Talking Through a Minibinder for a YNCE-like Beta-Propeller Domain

Our target was a YNCE-like beta-propeller domain-containing protein from a Chloroflexota bacterium, and the binder was a minibinder of 67 residues. All structures and outcomes here came from computation, not from the bench, and whether any of these designs really binds is unknown.

Target sequence: MISTEYSGVVAKVDVNKMALAGYVTVGGLPIDVKVSPDGSVFYVTNQGRMGVSVIDPVAMKEVQFIPTGRGAHGLQVSRDTKSLYISNRLEGSISVIDFATRKVTAKWRIPGGGSPDMLQLNPDGSRLWASGRYNATVYVFDTTTGQVIARIPVGSEDHGLTYFPNVGLHSLGHNGVYR
Starting binder sequence: MTRNVIFILVDSDGRHVGNAVVDFHPDGRIEIVSADLFSGEYTYDPDSSDKEAEEQFVAAAKEERDS

In silico complex, binder last:
Amino acid sequence: MISTEYSGVVAKVDVNKMALAGYVTVGGLPIDVKVSPDGSVFYVTNQGRMGVSVIDPVAMKEVQFIPTGRGAHGLQVSRDTKSLYISNRLEGSISVIDFATRKVTAKWRIPGGGSPDMLQLNPDGSRLWASGRYNATVYVFDTTTGQVIARIPVGSEDHGLTYFPNVGLHSLGHNGVYR
Amino acid sequence: MTRNVIFILVDSDGRHVGNAVVDFHPDGRIEIVSADLFSGEYTYDPDSSDKEAEEQFVAAAKEERDS
Repeated sequence: MISTEYSGVVAKVDVNKMALAGYVTVGGLPIDVKVSPDGSVFYVTNQGRMGVSVIDPVAMKEVQFIPTGRGAHGLQVSRDTKSLYISNRLEGSISVIDFATRKVTAKWRIPGGGSPDMLQLNPDGSRLWASGRYNATVYVFDTTTGQVIARIPVGSEDHGLTYFPNVGLHSLGHNGVYR
Repeated sequence: MTRNVIFILVDSDGRHVGNAVVDFHPDGRIEIVSADLFSGEYTYDPDSSDKEAEEQFVAAAKEERDS
């Protein structure tokens, strides 16, 4: 059995000086991070706290916590940059956060349950793909309706969406990929 | 025990240039679990050979491990 200790910390590093420039203790099990579209804050999913921390990177403080659901894990910015999708792996749902209000505006439940984990969007943002690591299934959501429109069984050896790199382009600034 | 740390990466002007999730393994290996490298000098592409950005991640991760 391989165990992982989650530090409960978000650390800021100055890459030119190669030095720690700050940190914030958020506790719980922080899993993943994305910058807001305007570059002003960072969203950190926290499985143990069942939601998302909003971090001010200048002050290095958690300025808000947004409850989303059990097992908050993956996060993905919508292509129009207005929404943040959060997978709630243990609940079997996707929470939708509106960036302008920082409120959850929708929760999309997987009928019959599931364990959505990693999230990716198709190019025009109409479809959200969620891998179900523990049940060997990929779920496809219609992002307009929030309905699951496909369930794609995959073998443990045949994950079609096991890994998708962020689409980072030099010309996209802080959020890099989310237009 | 493996330690998992979330990083926000900035340049000396405080501009965000990336973020990463890193595992520090007890045998000394450093595994980049995920990364977004943006703006200016840093772009993450799993098919690229941008070793400078990776070396900066590793250096920052080693410093955090030692604290």

The site was centered on the target's strand residues Gly8 to Asp14, with Met18 to Leu20, Tyr23, Ile31 to Val33, Val35 and Phe42 around them, and loop residues such as Val15, Asn16, Pro30, Val177 and Arg179 at the rim. Much of that surface is nonpolar. In the starting model, the binder's first strand lay along the target strand: binder Asn4, Ile6, Ile8 and Val10 made backbone hydrogen bonds with target residues between Glu5 and Val15. Binder Phe7 packed against target Ala11 and Val13, and binder Ile8 against target Val10, Lys12 and Phe42. The binder's helix, from about residue 51 onward, had no steady contact.

In each round a few substitutions were made together in the best design so far, which I'll call the reference.

1. The first round brought N19D/L37Y/K51E, on the binder's second strand, a loop and the start of the helix. Predicted binding was much stronger, and all three became part of the reference. Asn19 had packed on target Val33 and Phe42; Asp19 kept only Val33. Leu37 and Lys51 had touched nothing steadily, whereas Tyr37 packed on target Val15 and Glu51 on target Leu20. The pose also shifted, bringing binder Phe38 onto target Met18. The larger, aromatic Tyr37 may have helped by giving Val15 a partner, but the three changes were never separated.

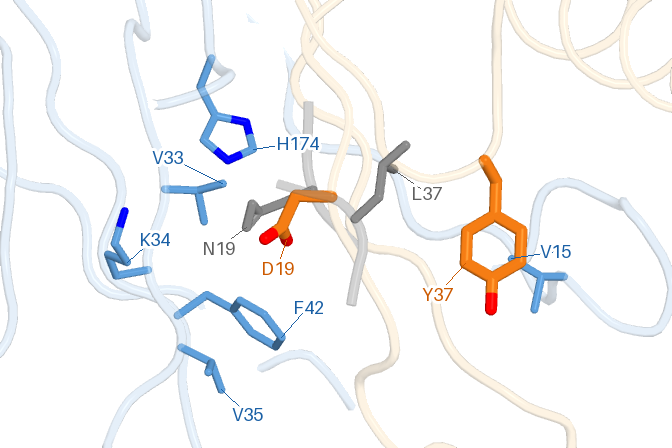
N19D and L37Y, with the old side chains in gray, the new ones in orange, and target residues Val15, Val33, Lys34, Val35, Phe42 and His174 in blue. Only one of the repeated predictions is pictured each time, with dashes for its possible hydrogen bonds; only those that persist from model to model count as bonds in the text.

2. Next came I8Y/V10Y/A61Y, two on the first strand and one on the helix. The variant scored far below the reference, which stayed as it was. Tyr8 kept its backbone bonds with target Ala11 and Val13 and its packing on Phe42, and added Lys12 and Pro57, but lost Val10. Tyr10 spread over Lys12, Val13, Asp14 and Ala21, and Tyr61 packed on Met18. Elsewhere, binder His16 left Phe42 and binder Arg65 lost its hydrogen bond to the backbone of Val15. Tyrosine is much bulkier than isoleucine or valine, so crowding along the strand is a possible cause.

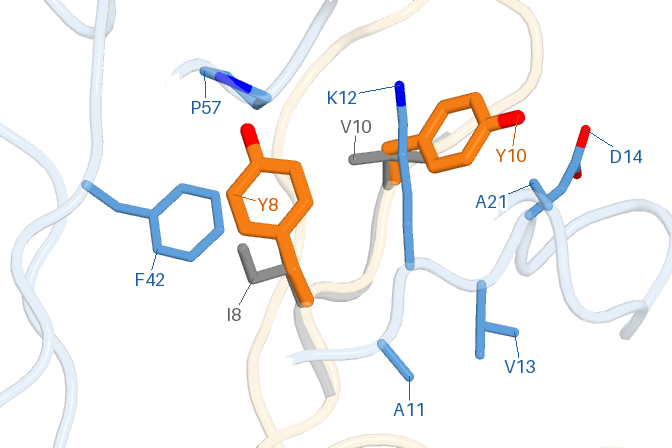
I8Y and V10Y beside target residues Ala11, Lys12, Val13, Asp14, Ala21, Phe42 and Pro57.

3. The third set was R3L/I8F/I32V, with position 8 changed again. Predicted binding was weaker, though not drastically, and nothing was carried forward. Leu3 packed on target Ser7 and Val9, which Arg3 had only grazed. Phe8 held the backbone bonds, Val10 and Phe42, and gained Ala11, Lys12, Pro57 and Met60. Residue 32 had no steady contact before or after. Against those gains, binder Ser12 lost its backbone hydrogen bond to target Asn16, and His16 lost Val35. The contacts alone don't settle why the balance was unfavorable.

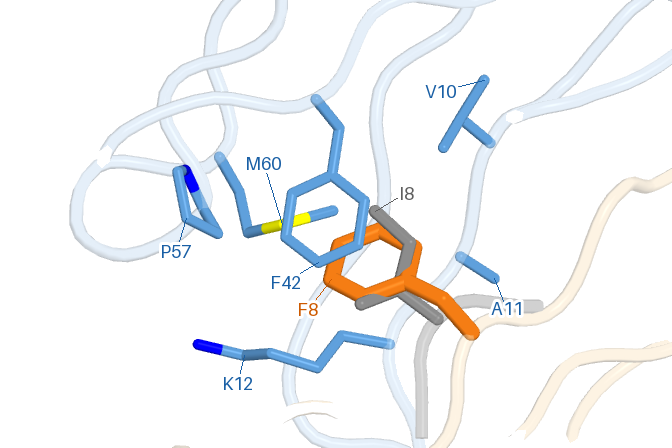
I8F beside target residues Val10, Ala11, Lys12, Phe42, Pro57 and Met60.

4. Round four combined I8A/E31D/Y37F. It fell far below the reference in the predictions, so the reference held. Ile8 had packed on target Val10 and Phe42, and Tyr37 on Val15; Glu31 had no steady contact. The variant could not be placed on the target with any confidence, so its new contacts can't be read. Alanine is much smaller than isoleucine, and may simply have offered too little surface to Val10 and Phe42.

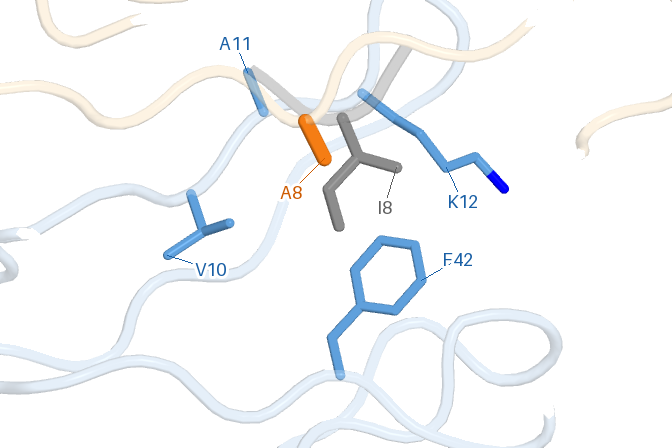
I8A beside target residues Val10, Ala11, Lys12 and Phe42.

5. Then I6V/I8S/E51Q went in together. Predicted binding was much weaker, and the reference was kept. Ile6 had bonded through its backbone with target Val9 and Ala11 while its side chain packed on Pro30, Asp32 and Val33. Ile8 had covered Val10 and Phe42, and Glu51 had met Leu20. No reliable docked model came back. Serine is small and polar, probably a poor stand-in for isoleucine against Val10 and Phe42, though the other two changes may share the blame.

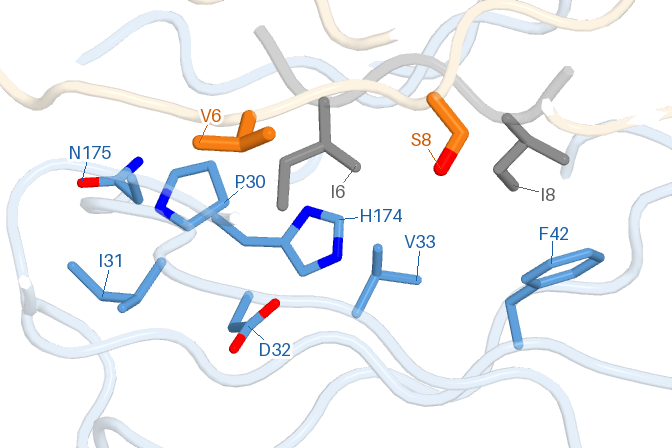
I6V and I8S, laid onto the earlier design's pose, near target residues Pro30, Ile31, Asp32, Val33, Phe42, His174 and Asn175.

6. In the sixth round the substitutions were V5L/Y37I/F38T. The result scored far below the reference and was set aside. Val5, on the first strand, had packed on target Val9; in the loop, Tyr37 had packed on Val15 and Phe38 on Met18. The model gave no dependable position for the variant. Two aromatic rings were lost from that loop at once, and threonine is both smaller and more polar than phenylalanine, so weaker nonpolar packing there is a reasonable guess.

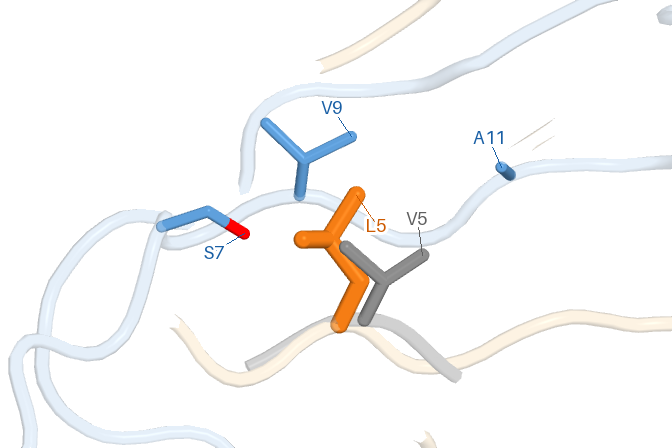
V5L beside target residues Ser7, Val9 and Ala11.

7. I6E/I8V/A61G followed. Predicted binding dropped a long way, leaving the reference in place. Ile6 had sat against target Pro30, Asp32 and Val33, Ile8 against Val10 and Phe42, and Ala61 had only brushed Met18. Again the computed placement was too uncertain to interpret. Glu6 would put a negative charge where the old side chain had met the negatively charged Asp32, and repulsion is a likely part of the cost.

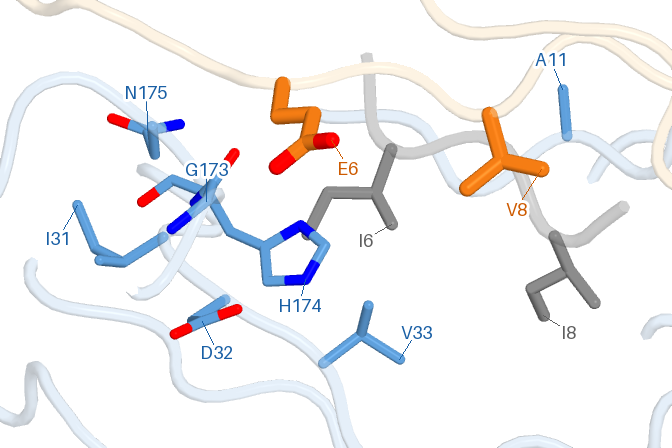
I6E and I8V, laid onto the earlier design's pose, near target residues Ala11, Ile31, Asp32, Val33, Gly173, His174 and Asn175.

8. The eighth round tested N4H/L9M/S12Y, along the first strand and into the loop after it. This one scored well below the reference, so none of it stayed. Asn4 had lightly touched target Val9, Leu29 and Pro30. Leu9 had packed on Val13 and Val15, and Ser12 had packed on Asn16 and bonded to it through its own backbone. The variant had no trustworthy pose. Tyrosine is far larger than serine and could have disturbed the close approach to Asn16, but the three effects can't be told apart.

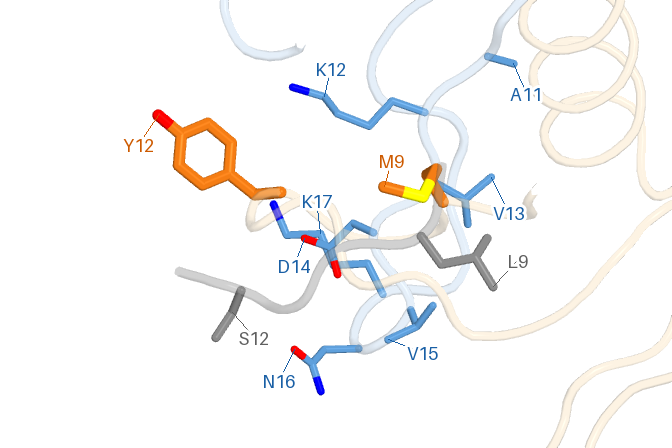
L9M and S12Y, laid onto the earlier design's pose, near target residues Ala11, Lys12, Val13, Asp14, Val15, Asn16 and Lys17.

9. With E54W/K62Y/R65E, all three changes fell on the helix. Predicted binding was much weaker, and the reference remained. Trp54 lost the old contact with target Tyr23, and Tyr62 the one with Met18. Arg65 had packed on Met18 and made a side-chain hydrogen bond to the backbone of Val15; Glu65 packed on Tyr23 instead. The whole pose moved, and binder Phe38 also left Met18. Swapping arginine's positive charge for a negative one may have cost the helix its hold near Val15.

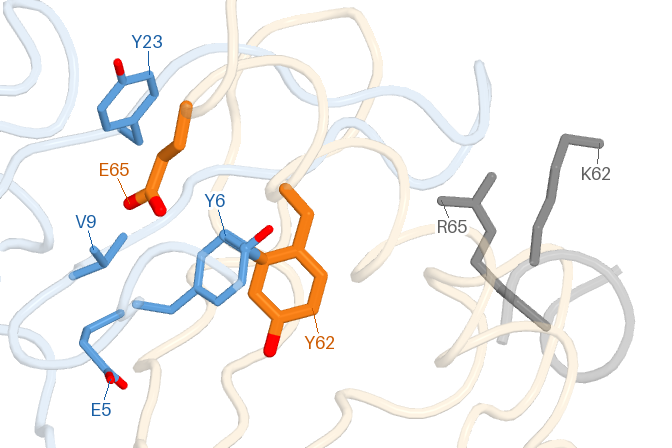
R65E and K62Y beside target residues Glu5, Tyr6, Val9 and Tyr23, with the old binder laid onto the new pose.

10. Round ten carried L9F/Y37F/E51R. It came out far below the reference, which went on unchanged. Phe9 kept Leu9's packing on target Val13 and Val15, but Phe37 lost Val15 and Arg51 lost Leu20. The pose shifted, and binder Phe38, Glu54 and Glu55 gave up Met18, Tyr23 and Leu20 respectively. Tyr37 and Phe37 differ only by a hydroxyl group, so the polar end of Tyr37 may matter, but E51R, which reversed a charge, is just as open to suspicion.

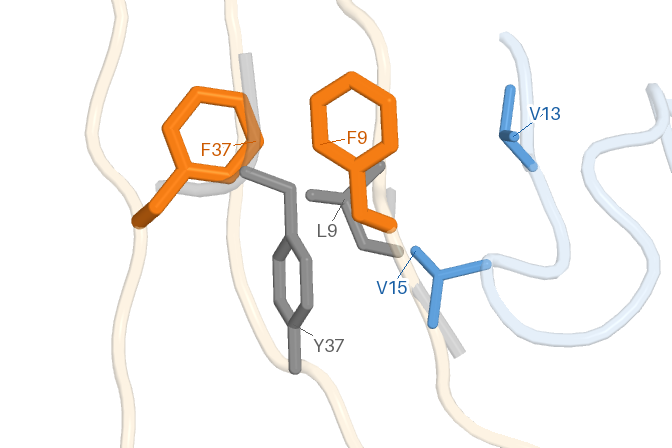
L9F and Y37F beside target residues Val13 and Val15.

11. F7N/V17A/K62T came next. The predictions put binding much weaker than the reference, and the set was dropped. Phe7 had packed on target Ala11 and Val13, Val17 had lightly touched Val15, and Lys62 had packed on Met18. The modelling found no pose worth trusting. Asparagine is smaller and polar, and likely a poor replacement for an aromatic ring against Ala11 and Val13.

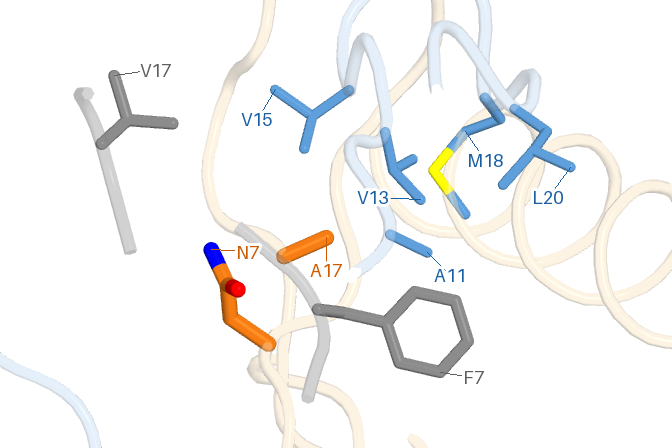
F7N and V17A, laid onto the earlier design's pose, near target residues Ala11, Val13, Val15, Met18 and Leu20.

12. For the twelfth round the set was R3S/E51V/K62M. It scored far below the reference and went no further. Ser3 packed on target Tyr6 and Ser7, while Val51 lost Leu20. Met62 left Met18 for Tyr6, to which its own backbone hydrogen-bonded. The pose shifted, and binder Tyr37 and Phe38 lost Val15 and Met18. The helix had evidently settled elsewhere; the contacts don't say which substitution moved it.

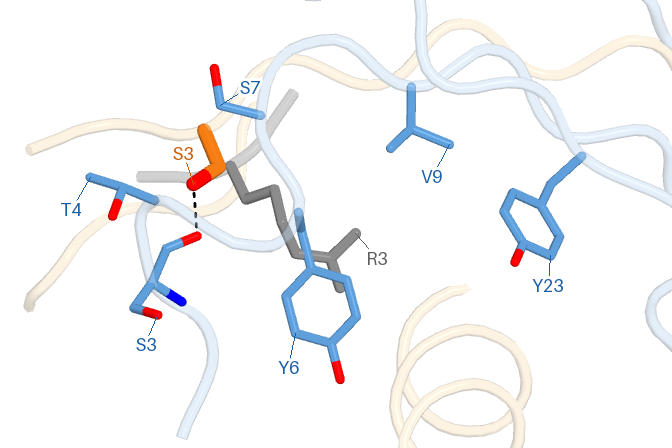
R3S beside target residues Ser3, Thr4, Tyr6, Ser7, Val9 and Tyr23.

13. I8F returned in new company, as I8F/V21Y/R65I. Predicted binding was much weaker, and the reference stood. Phe8 kept its backbone bonds and Phe42, exchanging target Val10 for Lys12. Tyr21 gained a hydrogen bond to Asp32 and packed on Asp32 and Arg179, where Val21 had only brushed Ile31. Ile65 still packed on Met18, but the hydrogen bond to the backbone of Val15 was gone. Isoleucine's nonpolar side chain cannot make that bond, a plausible part of the loss.

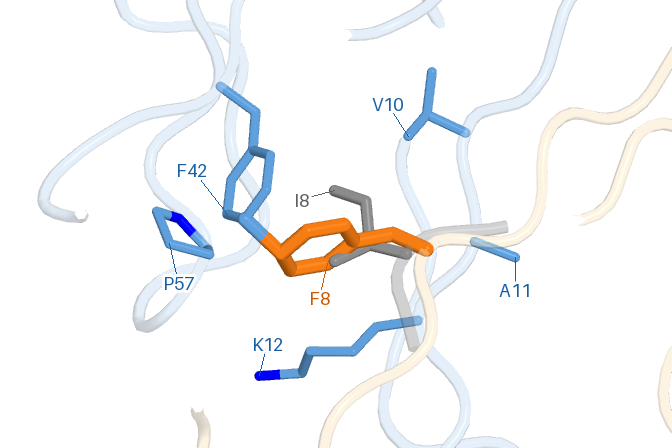
I8F beside target residues Val10, Ala11, Lys12, Phe42 and Pro57.

14. Here the changes were F7M/V33L/A35V. The variant landed far below the reference, so nothing carried over. Met7 kept target Val13 but lost Ala11. Leu33 held Arg179 and added Val177, and residue 35 touched nothing steadily in either version. With a shift in pose, binder Ser12 stopped packing on Asn16, Phe38 left Met18 and Glu54 left Tyr23. These losses go along with the result, but don't show which substitution was responsible.

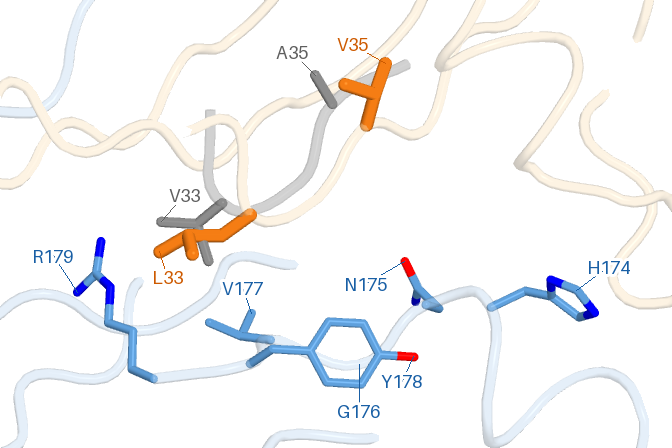
V33L and A35V beside target residues His174, Asn175, Gly176, Val177, Tyr178 and Arg179.

15. Round fifteen joined V5K/D11E/Y37F. Predicted binding was again much weaker, and the reference was retained. Val5 had packed on target Val9, Asp11 had grazed Asp14, Val15 and Asn16, and Tyr37 had packed on Val15. No confident placement emerged. Lys5 put a charged, flexible side chain where a compact nonpolar one had met Val9, which probably did not suit that spot.

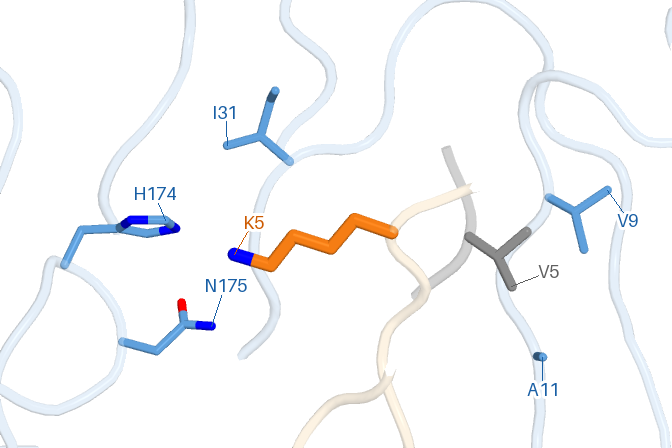
V5K beside target residues Val9, Ala11, Ile31, His174 and Asn175.

16. After that came Y42F/E54L/A61V, one loop change and two on the helix. Predicted binding was stronger, and all three joined the reference. Leu54 kept Glu54's contact with target Tyr23 and added Ala11 and Leu20. Val61 packed on Met18, which Ala61 had barely reached, while residue 42 had no steady contact in either form. Binder Leu9 and Val58 both lost Val13, but Phe38 gained it. Replacing a charged side chain with a nonpolar one probably suited the surface around Leu20, though E54L was not tested by itself.

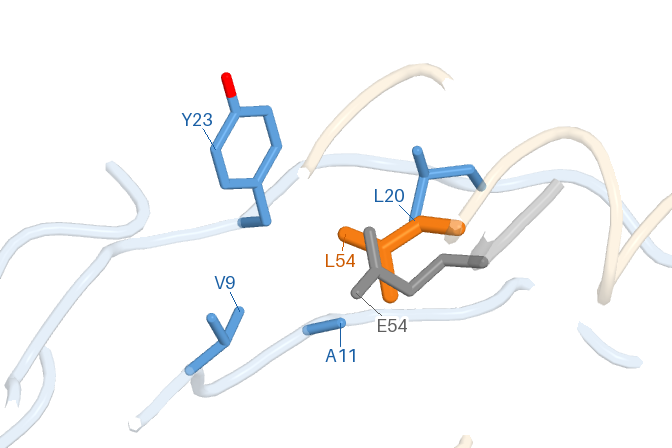
E54L beside target residues Val9, Ala11, Leu20 and Tyr23.

17. On that new reference, R3Y/V5A/L54M was tried. It scored below the reference, by a plain rather than a large margin, and was not kept. Tyr3 packed on target Ser7, which Arg3 had only touched. Ala5 barely met Val9, and Met54 kept Leu20 and Tyr23 while trading Ala11 for Val9. Binder Asn4 lost its backbone bond with Ser7, and Tyr37 lost Val15. Alanine is smaller than valine, so thinner packing on Val9 may have contributed.

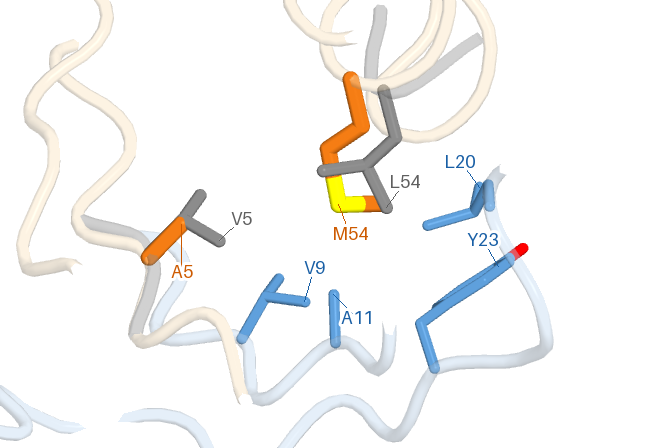
L54M and V5A beside target residues Val9, Ala11, Leu20 and Tyr23.

18. Then I6F/G18V/V21W was modelled. Predicted binding was much weaker, and the reference did not change. Phe6 paired through its backbone with target Ser7 and Val9 instead of Val9 and Ala11, and packed on Tyr6, Leu29 and Pro30, leaving Val33. Trp21 lost Val177 and only grazed Tyr6; residue 18 had no steady contact either way. The first strand had moved along its partner, perhaps because the larger aromatic side chains did not fit the old arrangement.

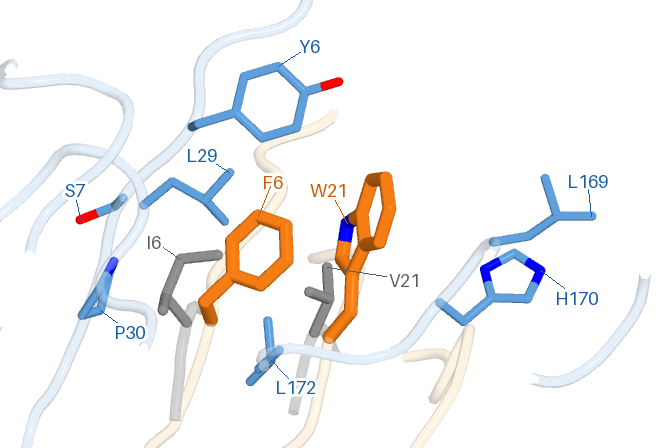
I6F and V21W beside target residues Tyr6, Ser7, Leu29, Pro30, Leu169, His170 and Leu172, with the old binder laid onto the new pose.

So the best design overall was the one from round sixteen, carrying N19D/L37Y/K51E and Y42F/E54L/A61V. Its predicted binding was much stronger than the starting design's, and its modelled interface was a confident one.

Final binder sequence: MTRNVIFILVDSDGRHVGDAVVDFHPDGRIEIVSADYFSGEFTYDPDSSDEEALEQFVAAVKEERDS

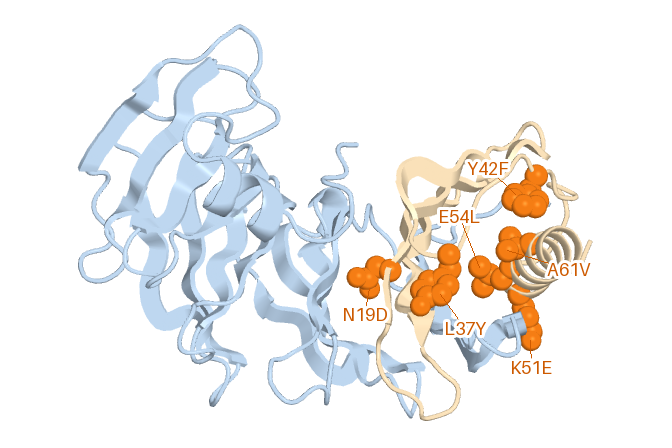
The whole final complex, with the target in pale blue, the binder in pale orange, and the side chains that differ from the start as orange spheres.

What does this target want from a binder? The predictions favor a first strand that pairs through its backbone with the target strand from Ser7 to Val15, with compact nonpolar side chains on it. Isoleucine was best at positions 6 and 8: larger, smaller and polar replacements all lost, though always alongside other changes. Valine at 5 and 10, phenylalanine at 7 and leucine at 9 also outlasted every alternative tried.

Beside the strand, the predictions favor aromatic residues at 37 and 38, facing target Val15, Val13 and Met18, with tyrosine ahead of phenylalanine at 37. On the helix they favor leucine at 54 against Ala11, Leu20 and Tyr23, and valine at 61 against Met18. They also favor keeping Glu51, Lys62 and Arg65, the last for its bond to the backbone of Val15.

What to avoid, on the same evidence, is charge at positions 5 and 6, bulky aromatics at 6, 8 and 10, and a helix stripped of its contacts with Met18 and Leu20. Because substitutions always came in threes, each of these is a lean, not a proof, and single changes would be the way to test them.